A lone methionine sits among leucines, an isoleucine and several charged side chains on a helical surface of the target, a MerR family transcriptional regulator from Gammaproteobacteria. A 65-residue minibinder is modelled against this surface. All structures here are computed, and the effect of each swap is inferred from a prediction, not measured.

Target sequence: MNITVKTLTGTVLDDRVHLSLEEVCEACSVRTDWVVDLVNEGILEPSGDRRTEWKFSGSVLSRVQVARRLQSDLGINLAGIALAIDLLEEIEKMRCRLRGAHRESLNPEWPHR

Starting binder: SKSRADYEGLSAEELLREAEEDARRFLSLLSQLKNASGEERREKIRETFEISANVKIMRRVMDAQ

Predicted structure:
């Protein structure tokens, strides 16, 4: 639930769950060619049949930033980046599950265990 | 590689810690590929796939708890 908190342009985009290719590129300051490469590699999965009709979930912005950092910091190709992102997302799912369990036990109106 | 049974005795917190250690190793291996060749490169690649599989097992074990 960090999409609205992570509005990258300073403009309120929380009423828009979908971004165009151009909007992704602008928000992340990345080249169109490179975002297309992310789609071709399966790192991003927009809806729509054609590049001009692509709509990306706002959540892709964090994926694009992670991909950018992995390429910059580790010097790995997009295939390696795709593997790394899949792994990191598995770990985030585990973190969220554990975080949810902690939240249930930390409520001041907590059912006594 | 490890099996589901190796993880089923761990708490959710222990599973997450293990997965995070594995992820640090995974990223280290990926960063080393640019300077690796031959058998060394093939071993590093094999290990990254093993780590990925193990983390998926750990998540499934955690989800089953």
């Amino acid at each position: 639930m960090n999409i609205t908190v992570k509005t990258l342009t300073g403009t309120v985009l929380d009423d828009r769950v979908h971004l165009s290719l151009e909007e992704v590129c602008e928000a992340c300051s990345v080249r169109t060619d490179w975002v297309v490469d992310l789609v071709n590699e399966g790192i991003l999965e927009p809806s729509g049949d054609r590049r001009t009709e692509w709509k990306f979930s706002g959540s892709v912005l964090s994926r694009v930033q992670v991909a950018r950092r992995l390429q910059s910091d580790l010097g790995i190709n997009l295939a390696g980046i795709a593997l790394a992102i899949d792994l990191l997302e598995e770990i985030e799912k585990m973190r969220c599950r554990l975080r949810g369990a902690h939240r249930e036990s930390l409520n001041p109106e907590w059912p006594h265990r | 590689s490890k099996s589901r049974a190796d993880y089923e005795g761990l708490s959710a917190e222990e599973l997450l810690r293990e997965a995070e250690e594995d992820a640090r190793r995974f990223l280290s291996l990926l960063s080393q590929l640019k300077n690796a060749s031959g058998e060394e490169r093939r071993e590093k690649i094999r290990e990254t796939f093993e780590i990925s599989a193990n983390v998926k097992i750990m998540r499934r074990v955690m989800d089953a708890q």

That methionine is the target's Met94. To one side lies a hydrophobic stretch including Leu74, Ile76, Leu83 and Leu87, while Glu90, Lys93, Arg95 and Arg97 supply charges nearby. The binder covers the site with its second and third helices. Below, residues numbered 70 or higher always belong to the target.

## Variant 1: positions 12 and 62

Glycine in place of Ala12, together with valine in place of Met62, is predicted to be beneficial. Position 12, in the second helix, only grazes the target's Leu98 either way. In the third helix, Met62 lies against Met94 and Arg97, with a backbone hydrogen bond to the latter, whereas valine rests on Arg97 and Leu98. The binder's Ala19 also gains contact with Ile91. The smaller side chain may let the helices settle differently, but this variant cannot separate the swaps. Both enter the running best.

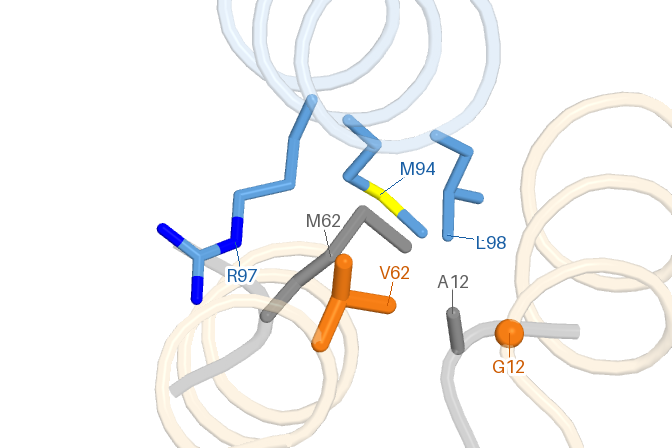
Valine in place of Met62 and glycine in place of Ala12, with old side chains gray, new ones orange, and the target's Met94, Arg97 and Leu98 blue. In every panel, a dashed line is a polar contact in that particular model; the discussion ignores those that don't recur across predictions.

## Variant 2: position 55

Isoleucine in place of Val55 is predicted to be strongly deleterious. This third-helix valine sits against the target's Leu87, and isoleucine keeps that contact while reaching Ile91 too. An added contact need not mean a better fit: the space may be too tight for an extra carbon. Valine stays.

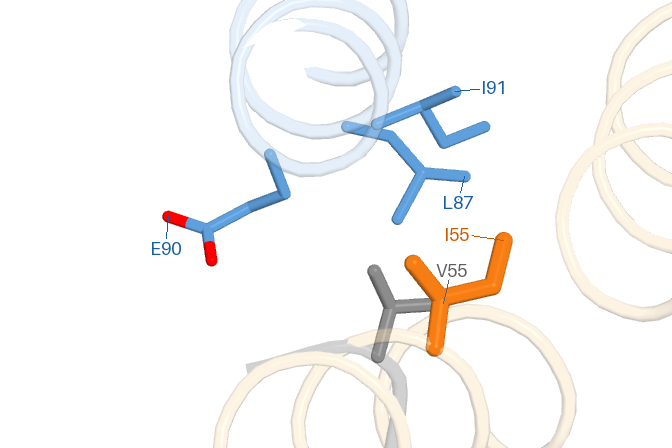
Isoleucine in place of Val55, beside the target's Leu87, Glu90 and Ile91.

## Variant 3: position 16

With isoleucine in place of Leu16, the predicted effect is neutral. From the second helix, leucine meets the target's Arg95, Leu98 and Arg99. Isoleucine trades Arg99 for Met94, which the binder's Val62 now touches as well. Either isomer seems able to cover this patch, where the arginines offer nonpolar stems, and the running best keeps leucine.

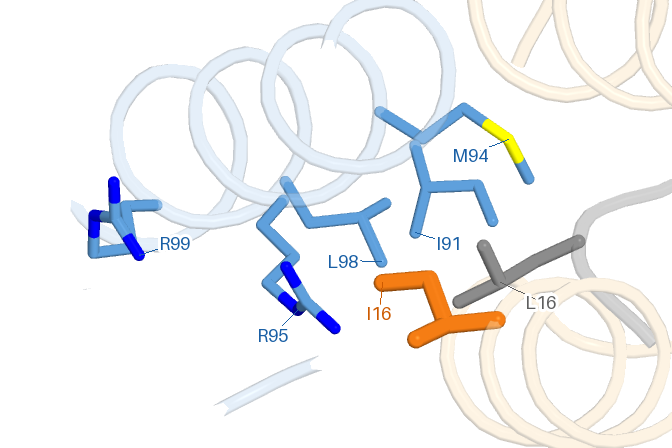
Isoleucine in place of Leu16, with the target's Met94, Arg95, Leu98 and Arg99.

## Variant 4: position 49

Tyrosine in place of Phe49 is predicted to be neutral. Both rings lean from the third helix onto the target's Leu83. The ring presumably does the work, with little for the added hydroxyl to contribute, and the swap is not kept.

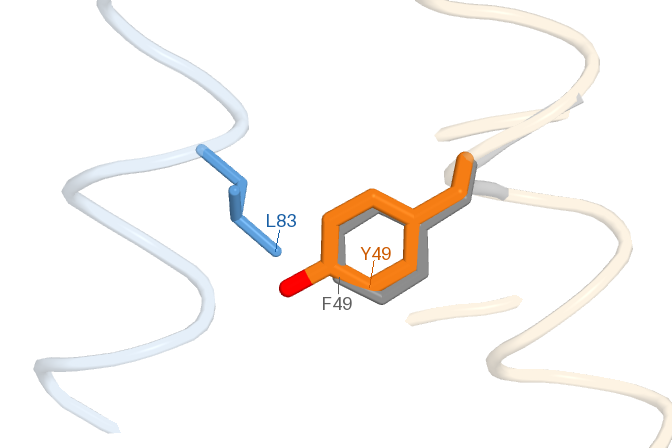
Tyrosine in place of Phe49, next to the target's Leu83.

## Variant 5: position 30

For valine in place of Leu30, the prediction is strongly deleterious. Leucine extends from the second helix to the target's loop residue Ile76 and to Gly80. Valine reaches only Ile76, and the binder's Ser31 comes away from Leu74. Valine is short and branches next to the backbone, a shape that may sit poorly in this part of the helix. The running best is unchanged.

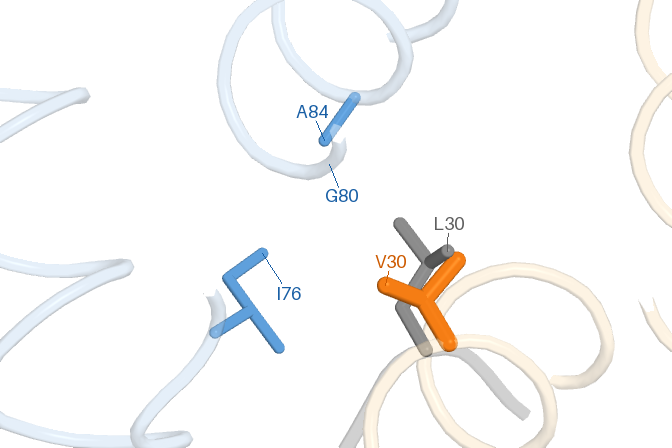
Valine in place of Leu30, with the target's Ile76, Gly80 and Ala84.

## Variant 6: positions 31 and 55

Alanine in place of Ser31 and isoleucine in place of Val55 are jointly predicted to be deleterious. Alanine preserves serine's contact with the target's Leu74, and isoleucine again spans Leu87 and Ile91. The penalty is milder than for isoleucine alone, so alanine may compensate in part, though the contacts do not show how. Neither is kept.

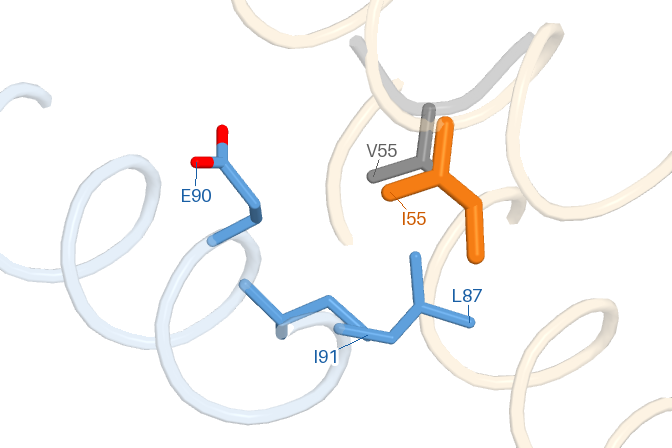
Isoleucine in place of Val55, among the target's Leu87, Glu90 and Ile91.

## Variant 7: position 30

Tryptophan in place of Leu30 comes out neutral in the prediction. The large ring retains the target's Ile76 and Gly80 and extends to Leu83. There appears to be room for bulk here but no reward for it, so leucine remains.

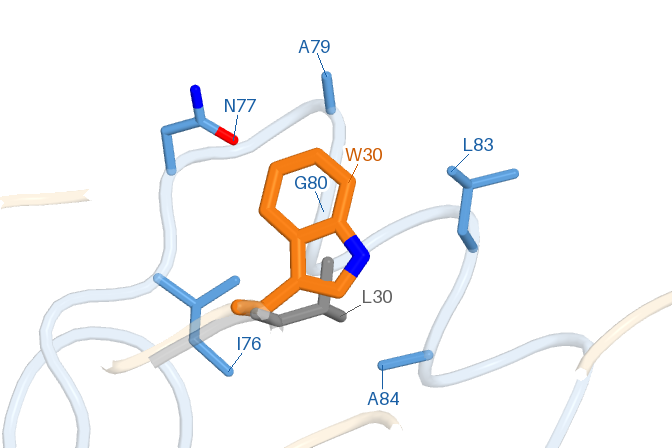
Tryptophan in place of Leu30, near the target's Ile76, Gly80 and Leu83.

## Variant 8: positions 62 and 63

Putting methionine in place of Val62 and glutamate in place of Asp63 is predicted to be deleterious. Methionine returns to the target's Met94 and gives up Leu98. Glutamate keeps the backbone hydrogen bond to Arg97 and also lies against that residue. Elsewhere in the binder, Glu13 gains packing with Leu98 and Arg59 with Glu90, but Ala19 loses Ile91. This partly undoes the rearrangement of variant 1, although either swap could be responsible. Both are dropped.

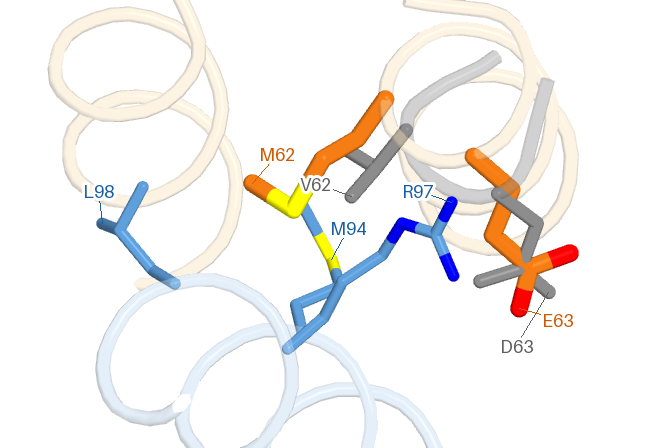
Methionine in place of Val62 and glutamate in place of Asp63, with the target's Met94, Arg97 and Leu98.

## Variant 9: position 16

Aspartate in place of Leu16 is predicted to be strongly deleterious. Leucine's packing against the target's Arg95, Leu98 and Arg99 gives way to a salt bridge with Arg95, and the binder shifts. Its Leu15 picks up Leu98, and Ala19 and Glu20 settle against Arg95, but Ala19 leaves Ile91 and Met94, and Phe26 leaves Leu83. A complementary charge apparently cannot replace the nonpolar cover, and the swap is discarded.

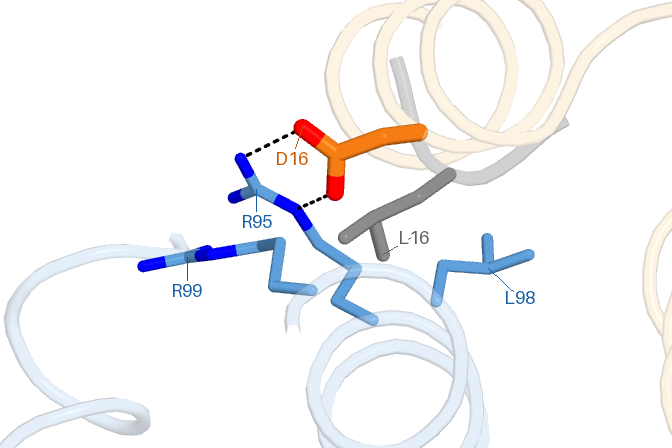
Aspartate in place of Leu16, with the old binder laid onto the new pose beside the target's Arg95, Leu98 and Arg99.

## Variant 10: positions 55 and 59

Combining alanine in place of Val55 with isoleucine in place of Arg59 has a strongly deleterious predicted effect. Alanine only brushes the target's Leu87 and Met94. Isoleucine touches Glu90 and Met94 and removes a positive charge close to Lys93, but forfeits arginine's salt bridge to Glu90. Nearby, the binder's Val62 moves from Arg97 to Met94. Thinner packing, the missing charge pair or both could explain the result. The running best stands.

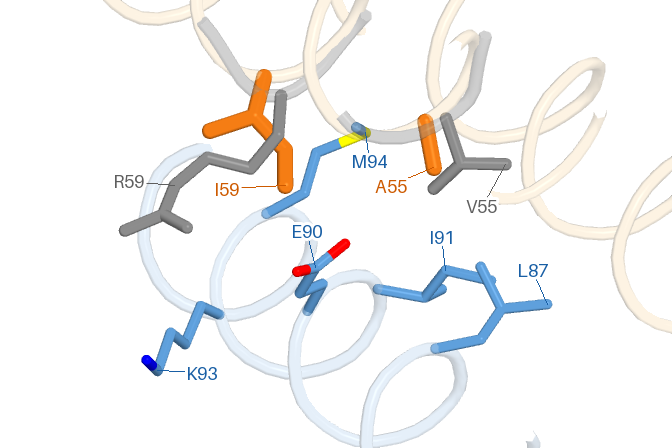
Isoleucine in place of Arg59 and alanine in place of Val55, with the target's Leu87, Glu90, Lys93 and Met94.

## Variant 11: positions 13 and 16

Leucine in place of Glu13, with methionine in place of Leu16, is predicted to be deleterious. Glu13 forms a salt bridge with the target's Arg99, whereas leucine finds no lasting partner. Methionine exchanges Arg99 for Met94, and the binder's Ser31 loses Leu74. Releasing Arg99 at both positions may be the cost, but neither swap is isolated, and neither is kept.

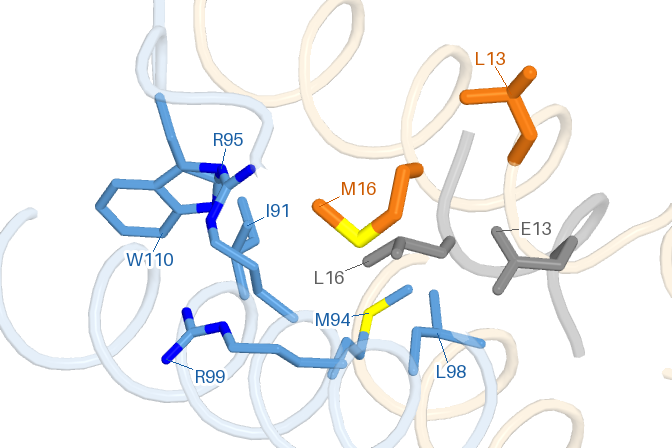
Methionine in place of Leu16 and leucine in place of Glu13, near the target's Met94, Arg95, Leu98 and Arg99.

## Variant 12: positions 27 and 55

The prediction for methionine in place of Leu27 plus tyrosine in place of Val55 is strongly deleterious. Beforehand, Leu27 lightly touches the target's Leu70, Leu74 and Ala84, and Val55 rests on Leu87. Afterwards the binder cannot be placed reliably, so there are no new contacts to read. Crowding by tyrosine would agree with variant 2, but methionine may contribute. Both are set aside.

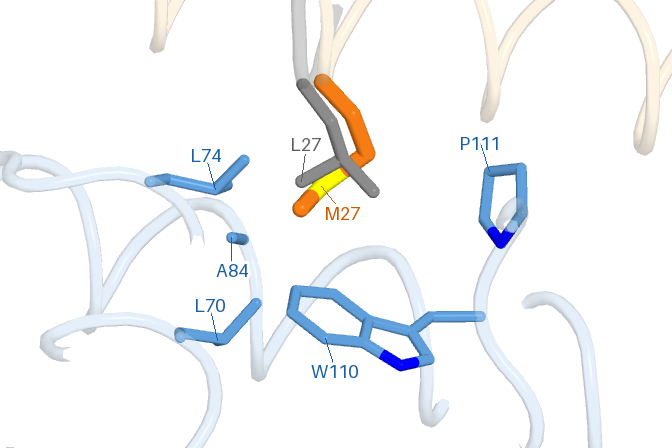
Methionine in place of Leu27, with the target's Leu70, Leu74 and Ala84.

## Variant 13: position 63

On its own, glutamate in place of Asp63 is predicted to be neutral. The backbone hydrogen bond to the target's Arg97 survives, and the binder's Arg59 gains packing against Glu90. Since the longer acid is tolerated, methionine at 62 becomes the likelier cause of the loss in variant 8. Aspartate stays.

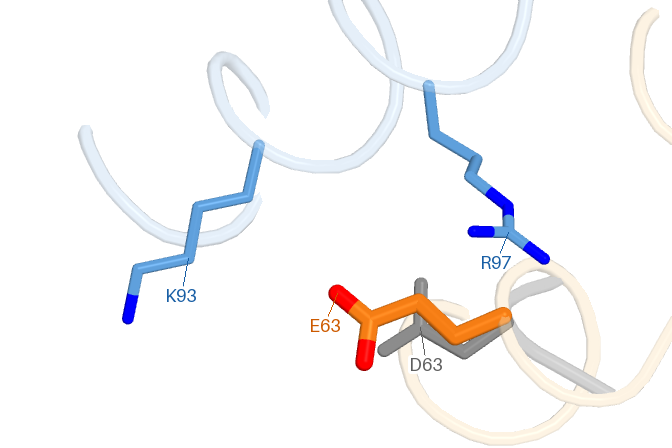
Glutamate in place of Asp63, beside the target's Lys93 and Arg97.

## Variant 14: positions 13 and 27

Together, glutamine in place of Glu13 and glycine in place of Leu27 are predicted to be strongly deleterious. Glutamine loses the salt bridge to the target's Arg99 and merely skims Leu98, while glycine retains only a faint touch on Leu74. The binder gains contacts at Leu87 and Met94, but its Leu30 leaves Gly80 and its Ser31 leaves Leu74. Glycine may loosen the second helix, and the lost charge may matter too. Neither swap is carried forward.

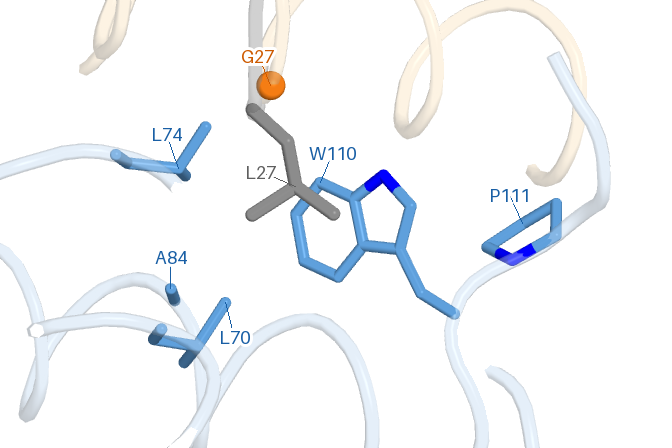
Glycine in place of Leu27, facing the target's Leu70, Leu74 and Ala84.

## Variant 15: position 30

Glutamine in place of Leu30 is predicted to be beneficial. It keeps the target's Ile76 and gives up Gly80, as valine did, so these contacts do not explain the gain. One possibility is that a polar tip suits this edge of the interface, while glutamine, like leucine and tryptophan, avoids valine's branch beside the backbone. Gln30 joins the running best.

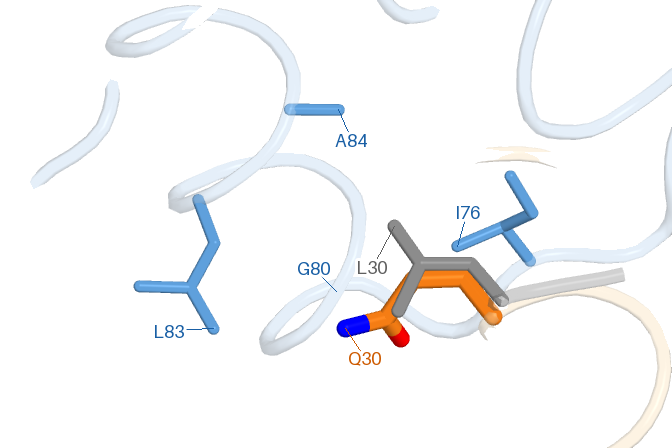
Glutamine in place of Leu30, with the target's Ile76, Gly80, Leu83 and Ala84.

## Variant 16: positions 16 and 20

Isoleucine in place of Leu16 and aspartate in place of Glu20 give a neutral prediction. Isoleucine adds the target's Met94 to leucine's contacts with Arg95 and Leu98, and the shorter acid still pairs with Arg95. The binder's Val55 and Met58 gain Ile91 and Met94, respectively. Both swaps conserve side-chain character, which probably explains the tolerance, but neither is adopted.

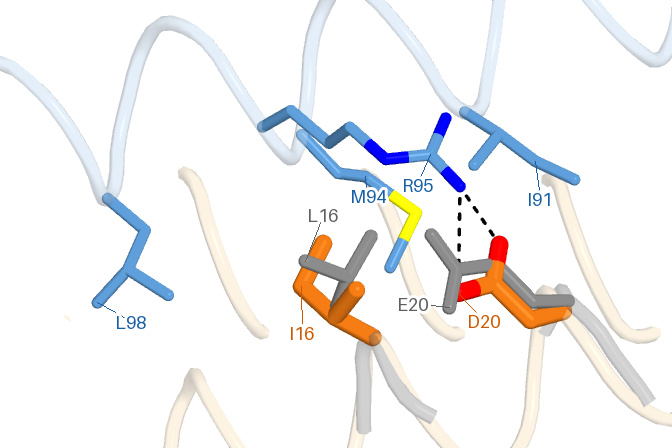
Isoleucine in place of Leu16 and aspartate in place of Glu20, near the target's Met94, Arg95 and Leu98.

## Variant 17: position 31

Glutamate in place of Ser31 is predicted to be deleterious. Serine fits against the target's Leu74, whereas glutamate makes only glancing contact with Leu74 and Ile76. A long, charged side chain probably suits these nonpolar neighbours less well than a small one. Serine remains.

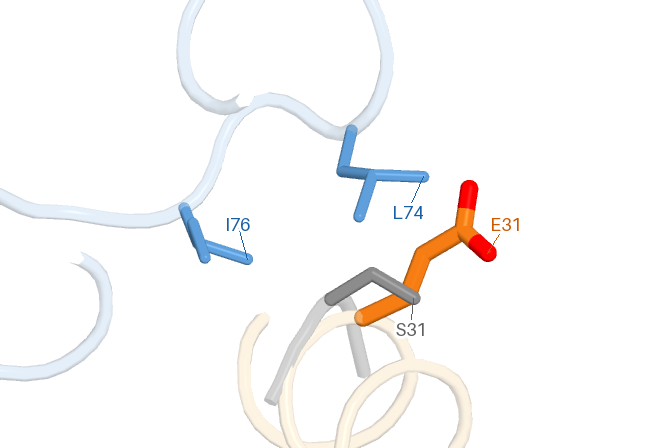
Glutamate in place of Ser31, beside the target's Leu74 and Ile76.

## Variant 18: positions 13 and 56

With aspartate in place of Glu13 and glutamate in place of Lys56, the predicted effect is neutral. In the running best, Glu13 now only grazes the target's Leu98, while aspartate forms a salt bridge with Arg99. Lys56 lies against Glu90, but its replacement has no stable contact, perhaps because like charges repel. A gain and a loss may cancel, or both may be minor. Neither swap is kept.

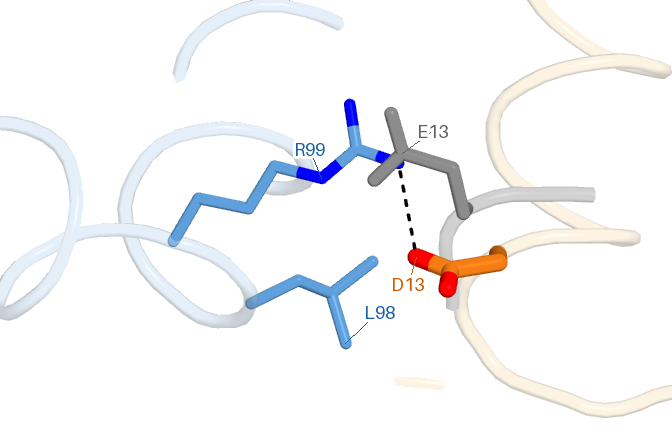
Aspartate in place of Glu13, with the target's Leu98 and Arg99.

## What this target wants

The overall best is variant 15, which carries Gly12, Gln30 and Val62. It is predicted to be far better than the starting design, and its interface is modelled with confidence.

Final binder: SKSRADYEGLSGEELLREAEEDARRFLSLQSQLKNASGEERREKIRETFEISANVKIMRRVVDAQ

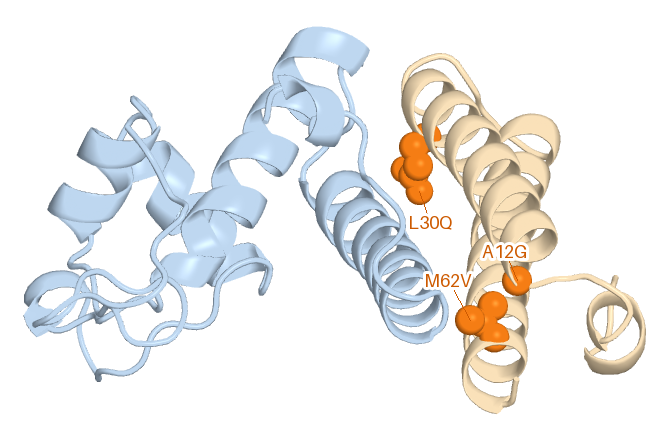
The whole final complex, with the target pale blue, the binder pale orange and the side chains that differ from the start as orange spheres.

The predictions favor a hydrophobic core with charge pairs along its rim. The binder's Phe26 and Phe49 cover the target's Leu83, Phe26 and Val55 meet Leu87, and Ala19 fits against Ile91 and Met94. Valine is preferred at 55, leucine or isoleucine serves at 16, and either phenylalanine or tyrosine at 49. At 62, valine appears preferable to methionine. Near the target's Leu74 and Ile76, the favored binder has glutamine at 30, a small residue at 31 and its original Leu27. On the rim, an acid at 20 pairs with the target's Arg95, Arg59 pairs with Glu90, and either acid at 63 keeps the backbone hydrogen bond to Arg97.

The predictions disfavor aspartate at 16, valine at 30, glutamate at 31 and isoleucine at 55. Replacing Leu27 or Arg59, or removing the charge at 13, also looks risky, though that evidence comes only from paired swaps. Throughout, a side chain's shape and chemistry seem to matter more than how many target residues it touches.